# Editing a nanobody against the chaperone modulator CbpM

Target, CbpM from an unclassified Haliea (possibly one domain of the protein): MNDIALRISLGEVCECEQVSRQWLVTMVEHDIVIPVSVAGEVEDWMFDTRSVPWMKRAIRLHRDLELDWVAIAMILELQQQREELLVENRCLQQRLQRFLVEG

Starting binder, a 120-residue nanobody: QVQLQESGGGLVQAGGSLRLSCAASGSTFIIRAVGWYRQAPGKEREFVAGILGFRRISYADSVKGRFTISRDNDTVYLQMNSLKPEDTAVYYCAAGKTRFSLEPTGMNYWGQGTQVTVSS

Computed backbone of the complex, before any changes:
């Protein structure tokens, strides 16, 4: 499968998404987002562009719920896990239904 | 979603060095933990070295000071120095979606393994 991923720098995210530089650095320090490259200056840290929605969700949790960044990291990971389990549950239910119909 | 491919294994004399590489591809942005694990014949797979989140590095006691894990983009490296015969094993790269554990049971994606043999 071809996985064409674009990269965006920390500086570009700050400008394009109007995100605080301090908040992005802090999110990295708390493992909320993981850069793909950290060579050079902080502004040159590179991220997979597919993590931008994740960054924005973290920012909304921090701003709107006044949660600390550790709690945000945990909440985001748990939400991801829950979504994956819901998908798996639907797949298992479909396989069970196929077995009952064929049986 | 994530594929891992190890390389760099081989035969080396005791005291020598090897550098293992693990190339990740696919939806790598979901990875929150990466690590190296090894399994000798007749033994359970054991943790060697790992990175939780951005840069929280951990090593098994048996390899501290001799092995160094690092990450660059979608590639994870294990520099193995001062190798001993007891380091002989199949080495596996693994990645997990959560930053809470480097236990083998917490890893979601595994490579095929690369053989490392250290002769005395």
């Amino acid at each position: 499968m071809n996985d064409i991923a674009l990269r965006i720098s920390l500086g570009e995210v700050c400008e394009c998404e109007q995100v605080s530089r301090q908040w992005l650095v802090t999110m990295v320090e708390h493992d909320i987002v993981i850069p793909v490259s950290v060579a050079g200056e902080v502004e040159d840290w590179m991220f997979d562009t597919r993590s931008v929605p994740w960054m924005k969700r973290a920012i909304r949790l921090h701003r709107d719920l006044e949660l600390d960044w550790v709690a945000i990291a945990m909440i985001l990971e748990l939400q991801q896990q829950r979504e994956e389990l819901l998908v798996e549950n639907r797949c298992l239910q479909q396989r069970l239904q196929r077995f009952l119909v064929e049986g | 979603q994530v594929q891992l491919q190890e390389s760099g294994g081989g035969l080396v004399q005791a005291g020598g060095s090897l550098r293992l590489s693990c190339a990740a591809s696919g939806s790598t942005f979901i990875i929150r933990a990466v690590g190296w694990y090894r399994q000798a014949p007749g033994k359970e797979r054991e943790f060697v070295a790992g990175i939780l989140g951005f840069r929280r590095i951990s090593y098994a006691d048996s390899v501290k000071g001799r092995f160094t894990i690092s990450r660059d983009n979608d590639t994870v490296y294990l520099q193995m120095n001062s190798l001993k015969p007891e380091d002989t094993a199949v080495y596996y790269c693994a990645a997990g979606k959560t930053r809470f554990s480097l236990e083998p049971t917490g890893m979601n994606y595994w490579g095929q393994g690369t053989q490392v043999t250290v002769s005395s």

The site spans a target loop, D31 to A39, and nearby helices and strand. In the binder's CDR1, F29 rests against target D48 and R50, and R32 against target W54. CDR2 meets the target loop through F54 and R56, while CDR3 reaches target M74, E77 and E84 through K97, R99 and F100. Numbering is sequential along each chain and follows no antibody scheme.

All structures and binding outcomes here are predicted; none is measured. Each round edits the parent sequence, the best binder so far, and is compared with it.

## Round 1: L to S at position 52, G to N at position 53, R to L at position 99

Binder L52 and G53 graze target D31, while R99 lies against D31 and forms a salt bridge with target E77. The edits are expected to hurt. No reliable pose emerges; losing the charge pair may contribute, but no edit is isolated.

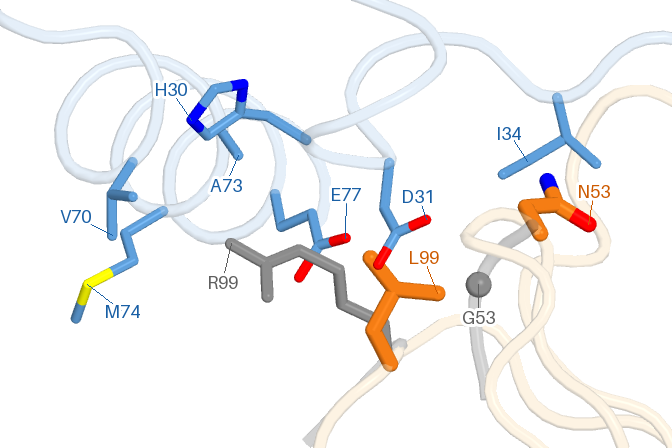
Binder R99 and G53 (old, gray) become L and N (new, orange), overlaid on the parent pose near target D31, I34 and E77 (blue). Here and below, any dashes link polar atoms that lie close in one sampled model; only those that persist from model to model count as bonds in the text.

## Round 2: S to Q at position 27, G to Y at position 53

Both binder residues grow: S27, which brushes target R50, and G53, which brushes target D31 and I34. This pair is expected to hurt, and the binder's placement becomes uncertain. A ring at position 53 might crowd the target loop.

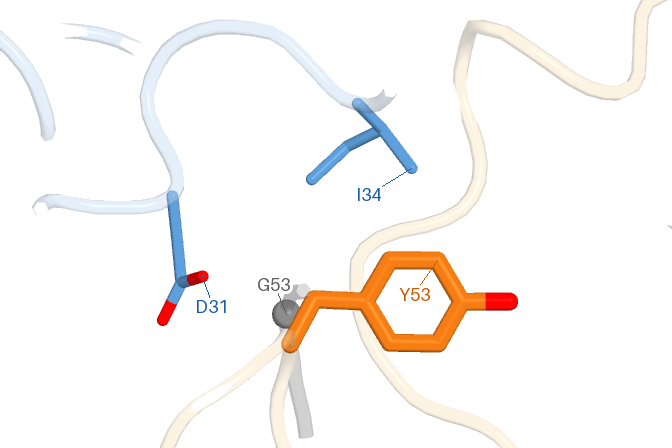
G to Y at position 53, with target D31 and I34.

## Round 3: G to Y at position 26, F to N at position 54

Binder G26 only skims target R50, whereas F54 nestles against target V28, P35 and V38 and hydrogen-bonds through its backbone to target D31. Replacing both is expected to hurt. The complex is poorly defined, plausibly because polar asparagine cannot cover that hydrophobic patch, though either edit could be responsible.

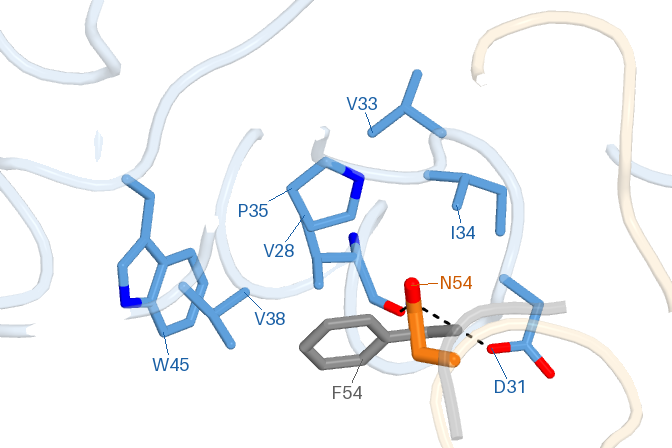
F to N at position 54, with target V28, P35 and V38.

## Round 4: G to H at position 53

Histidine replaces the CDR2 glycine that lightly touches target D31 and I34. The edit is expected to hurt and leaves no dependable pose. This position may lack room for a side chain or need glycine's backbone freedom.

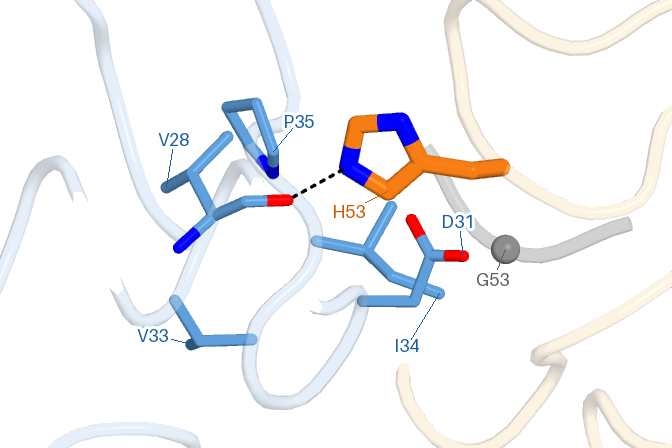
G to H at position 53, with target D31, I34 and P35.

## Round 5: G to S at position 26, S to R at position 27

These CDR1 neighbors both make marginal contact with target R50. Together the edits are expected to hurt, and the binder cannot be placed with confidence. Repulsion between the arginines is one possible cause, and loss of the glycine another.

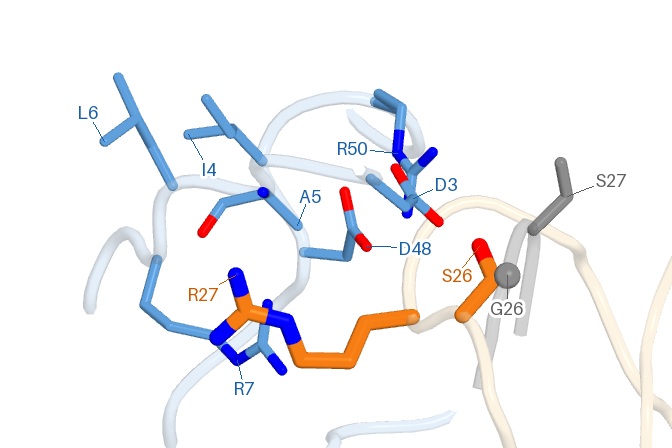
Binder G26 and S27 become S and R, overlaid on the parent pose near target R7, D48 and R50.

## Round 6: F to L at position 54, R to G at position 56, R to K at position 99

Binder F54 covers the hydrophobic patch, while R56 and R99 form salt bridges with target D31 and E77, respectively. The combination is expected to hurt. With no trustworthy pose and several contacts altered at once, the cause stays unresolved.

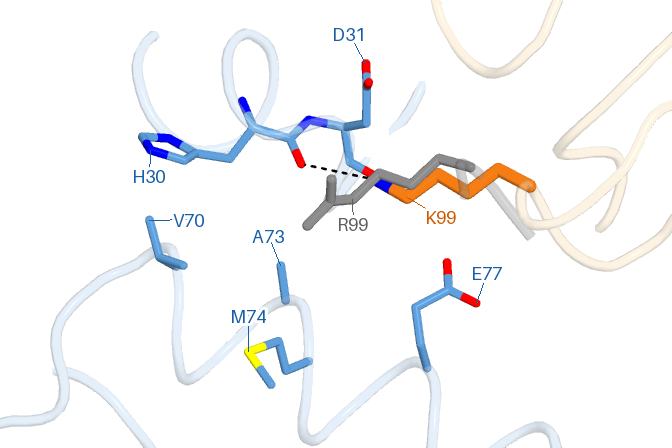
R to K at position 99, with target D31 and E77.

## Round 7: G to P at position 26

Proline replaces the CDR1 glycine at the fringe of target R50. This is expected to hurt, and no clear pose results. Since every variant replacing G26 fares worse, the loop may rely on a backbone shape that glycine adopts easily.

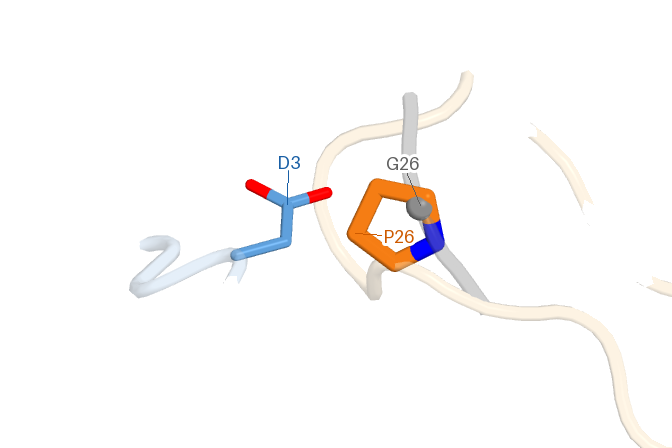
G to P at position 26, overlaid on the parent pose near target D3.

## Round 8: T to S at position 98

Binder T98, in faint contact with target E77, loses a methyl group. The edit is expected to make little difference and is not kept. Binder S98 hydrogen-bonds to E77 and R99 gains packing against target A73, so added contacts need not improve a design.

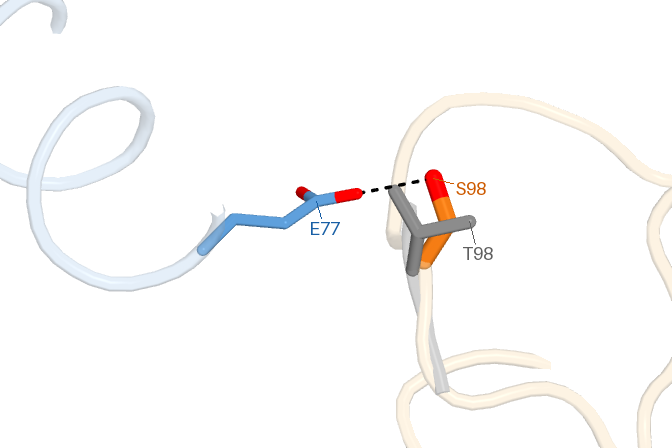
T to S at position 98, with target E77.

## Round 9: R to S at position 56, F to D at position 100

Binder R56 pairs with target D31, and F100 leans on target M74 and E77. The edits are expected neither to help nor to hurt, and the parent sequence stands. Binder S56 has no stable contact, and D100 puts a negative charge near E77. The contacts do not explain this tolerance, which suggests neither original side chain is essential here.

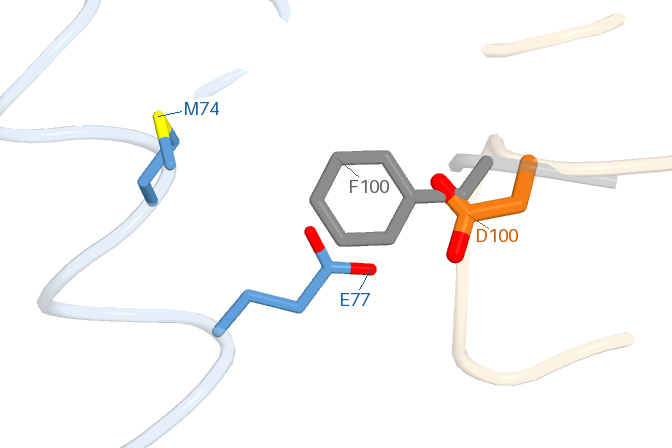
F to D at position 100, with target M74 and E77.

## Round 10: G to Y at position 26, R to V at position 32, R to F at position 99

Binder G26 borders target R50, R32 rests on target W54, and R99 contacts target D31 and E77. The set is expected to hurt. No convincing pose forms; losing G26 or the R99 salt bridge could account for this, leaving valine's effect unknown.

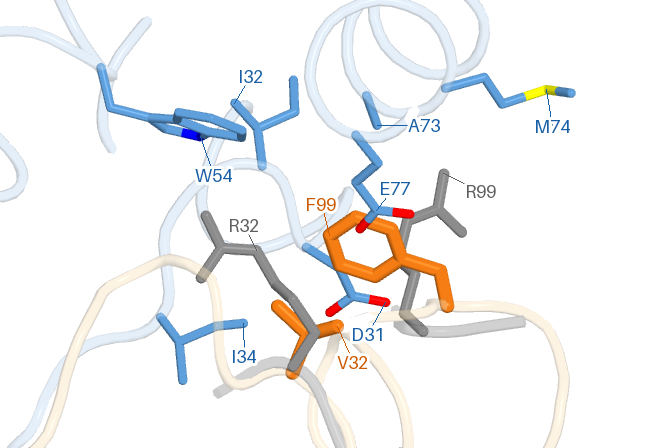
Binder R99 and R32 become F and V, overlaid on the parent pose near target D31, W54 and E77.

## Round 11: F to Y at position 29, T to S at position 98

Binder F29 lies against target D48 and R50, and T98 just reaches target E77. The pair is expected to help, and both edits enter the parent sequence.

Binder Y29 keeps the same partners, S98 hydrogen-bonds to E77, and R99 gains contact with target A73. Because serine alone is neutral in round 8, tyrosine probably matters, by itself or together with serine. Its hydroxyl may suit the charged surroundings, although no new bond demonstrates this.

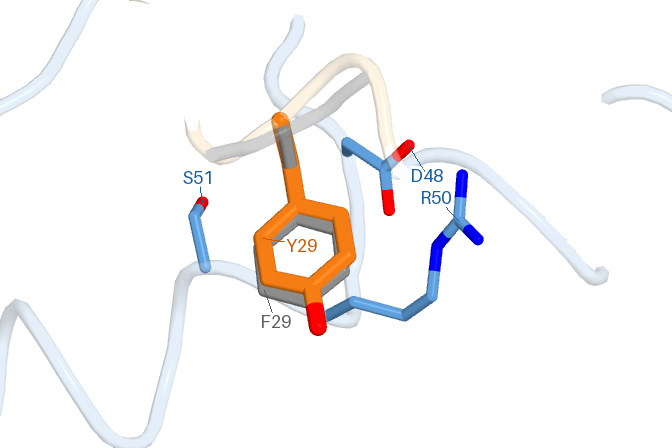
F to Y at position 29, with target D48, R50 and S51.

## Round 12: S to P at position 27, Y to F at position 29, G to S at position 53

Binder Y29 sits against target D48 and R50, with lighter contacts from S27 to target R50 and from G53 to target D31 and I34. These edits are expected to hurt badly. The pose becomes unreliable, perhaps because losing G53 compounds the reversal at position 29; proline may also distort CDR1.

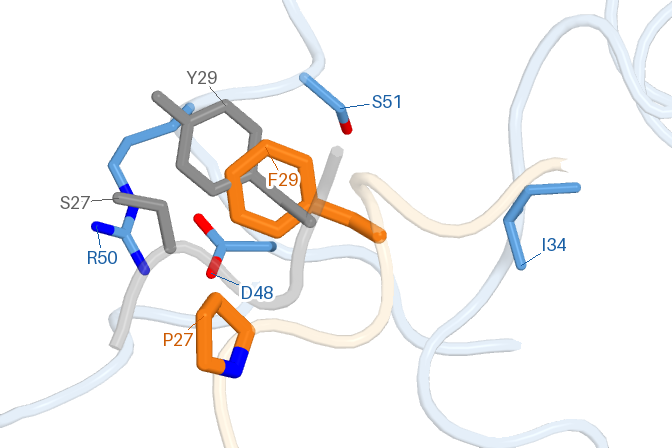
Binder Y29 and S27 become F and P, near target D48 and R50.

## Round 13: I to M at position 31

Binder I31, in CDR1, scarcely meets target I34. Methionine is expected to hurt and yields no settled pose. So slight a contact explains little, but branched isoleucine may support the loop's shape.

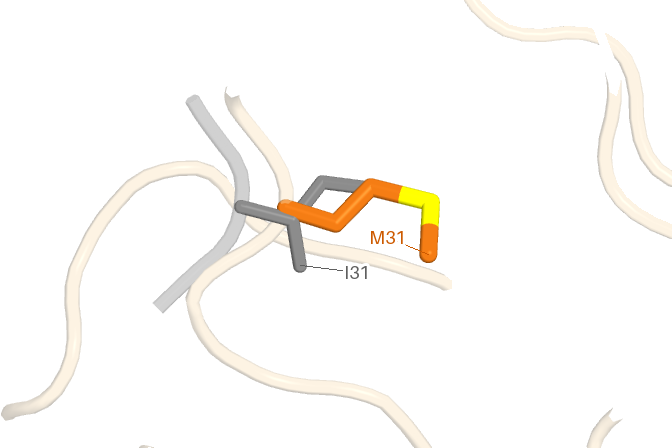
I to M at position 31, with no target residue close enough to draw.

## Round 14: Y to E at position 29, I to R at position 30, F to L at position 54

Binder Y29 contacts target D48 and R50, I30 grazes target Q80, and F54 covers target V28, P35, V38 and W45. The combination is expected to hurt substantially. No firm pose remains, plausibly because both aromatic rings are gone, though the new charges could contribute.

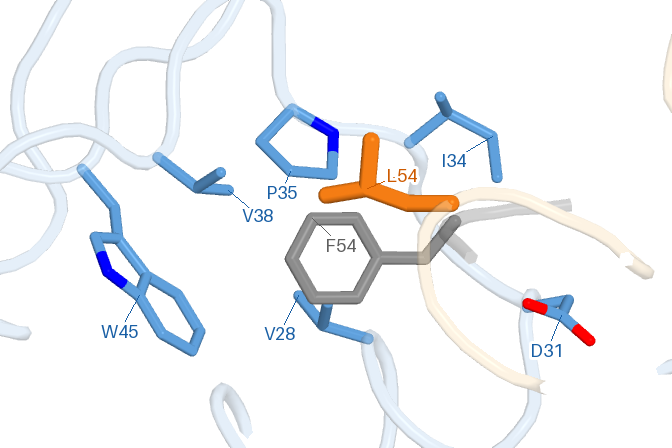
F to L at position 54, with target V28, P35, V38 and W45.

## Round 15: R to F at position 32

Binder R32 rests on target W54 and hydrogen-bonds to the backbone of target I32. Phenylalanine is expected to help greatly and is carried forward.

The ring fits against target I32, V33, I34 and W54, a nonpolar surface that probably suits it better than a charged side chain. Binder R99 now bonds to the target I32 backbone and adds a backbone hydrogen bond with target E77. Binder F100 replaces R99 against target A73, while framework N73 loses its packing against target V36.

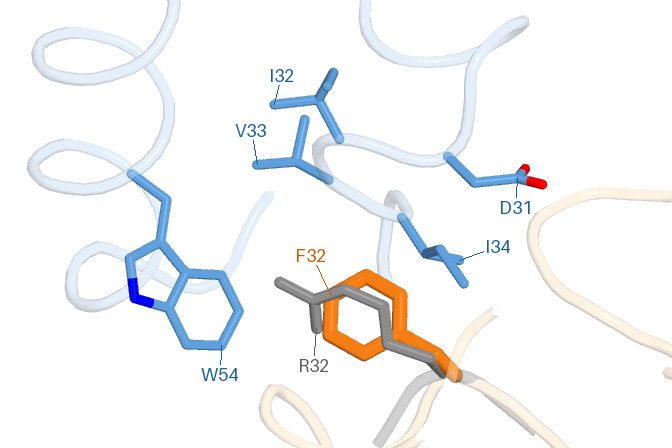
R to F at position 32, with target I32, V33, I34 and W54.

## Round 16: F to Y at position 54

A hydroxyl is added to the binder ring covering target V28, P35, V38 and W45. The edit is expected to hurt. Tyrosine keeps the other contacts, including the backbone bond to target D31, but loses W45. In this arrangement the hydroxyl may enter nonpolar surroundings without a bonding partner.

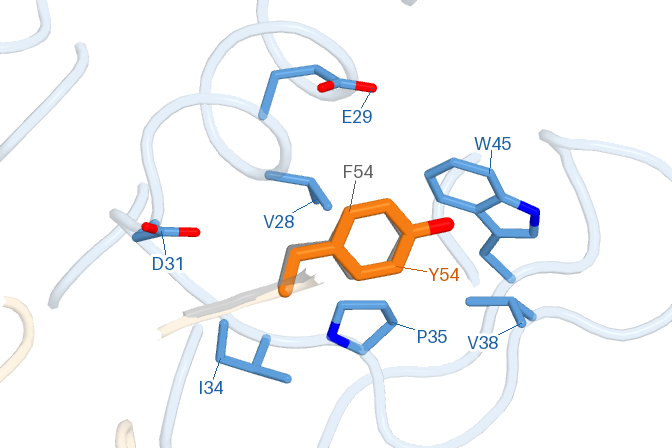
F to Y at position 54, with target V28, P35, V38 and W45.

## Round 17: Y to F at position 29, F to Y at position 54, S to T at position 98

Binder Y29 touches target D48, R50 and W54, F54 covers the hydrophobic patch, and S98 bonds to target E77. Changing all three is expected to hurt. Binder F29 and T98 preserve those contacts, while Y54 again loses target W45. Given round 16, the edit at position 54 may be explanation enough.

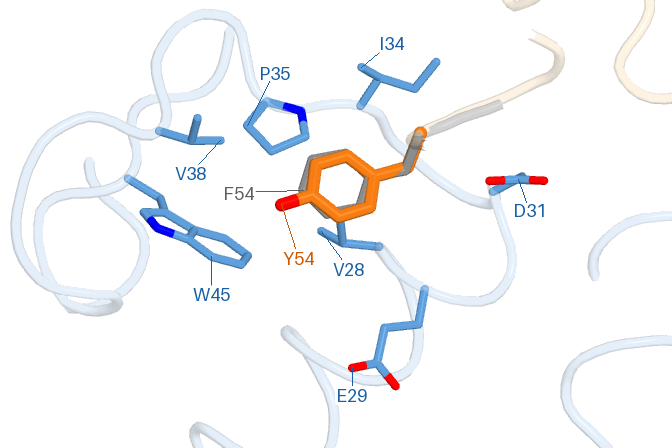
F to Y at position 54, with target D31, P35 and W45.

## Round 18: L to I at position 52, F to Y at position 54, P to L at position 104

Binder L52 brushes target D31, F54 occupies the hydrophobic patch, and P104 in CDR3 has no lasting target contact. Together the edits are expected to help, and all are kept.

Binder Y54 now lies against target I34, P35 and V38 and hydrogen-bonds to the P35 backbone, giving up target V28, W45 and D31. Binder I52 still only brushes D31, and L104 makes no steady contact. Binder F32 gains target D31 and N73 gains packing against target V36 and S37, while R99 loses its salt bridge to target E77. Since tyrosine alone is expected to hurt, one or both companion edits may shift the loops so that it finds a bonding partner.

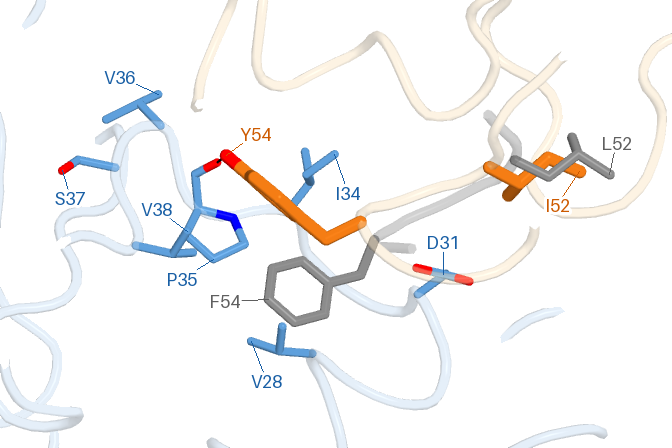
Binder F54 and L52 become Y and I, near target D31, I34, P35 and V38.

## The combined edits and what CbpM favors

The best design comes from round 18 and carries Y29, F32, I52, Y54, S98 and L104. Relative to the start, these edits are expected to help greatly.

Final sequence: QVQLQESGGGLVQAGGSLRLSCAASGSTYIIFAVGWYRQAPGKEREFVAGIIGYRRISYADSVKGRFTISRDNDTVYLQMNSLKPEDTAVYYCAAGKSRFSLELTGMNYWGQGTQVTVSS

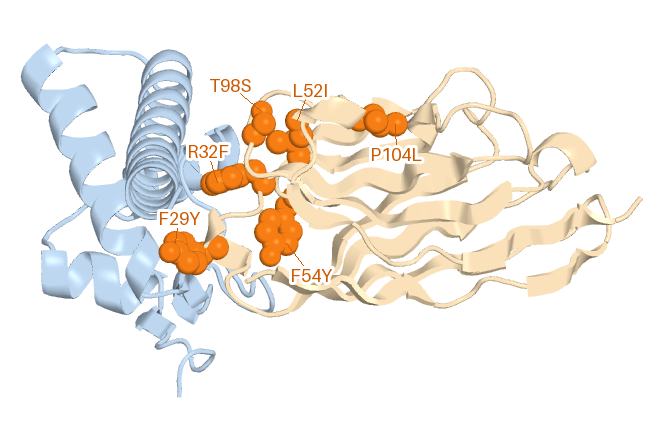
The whole final complex, with the target pale blue, the binder pale orange and side chains that differ from the start as orange spheres.

The predictions favor three aromatic anchors on the binder. The best supported is F32, against target I32 to I34 and W54. Tyrosine at position 29, kept alongside S98, suits the charged edge at target D48 and R50. Position 54 favors a ring against target P35 and V38, with tyrosine succeeding only in the company of I52 and L104.

Polar contacts surround these anchors. Binder R55, R56 and K97 pair with target E29, D31 and E84, respectively; S98 bonds to target E77, and R99 to the backbone of target D31 and I32. Not every contact appears necessary, since binder R56 and F100 can be replaced together in the starting design with little predicted change.

The predictions argue against replacing binder G26, G53 or I31, despite their slight contacts. Variants that remove R99 or the ring at position 54 also fare worse, although those edits always come with others.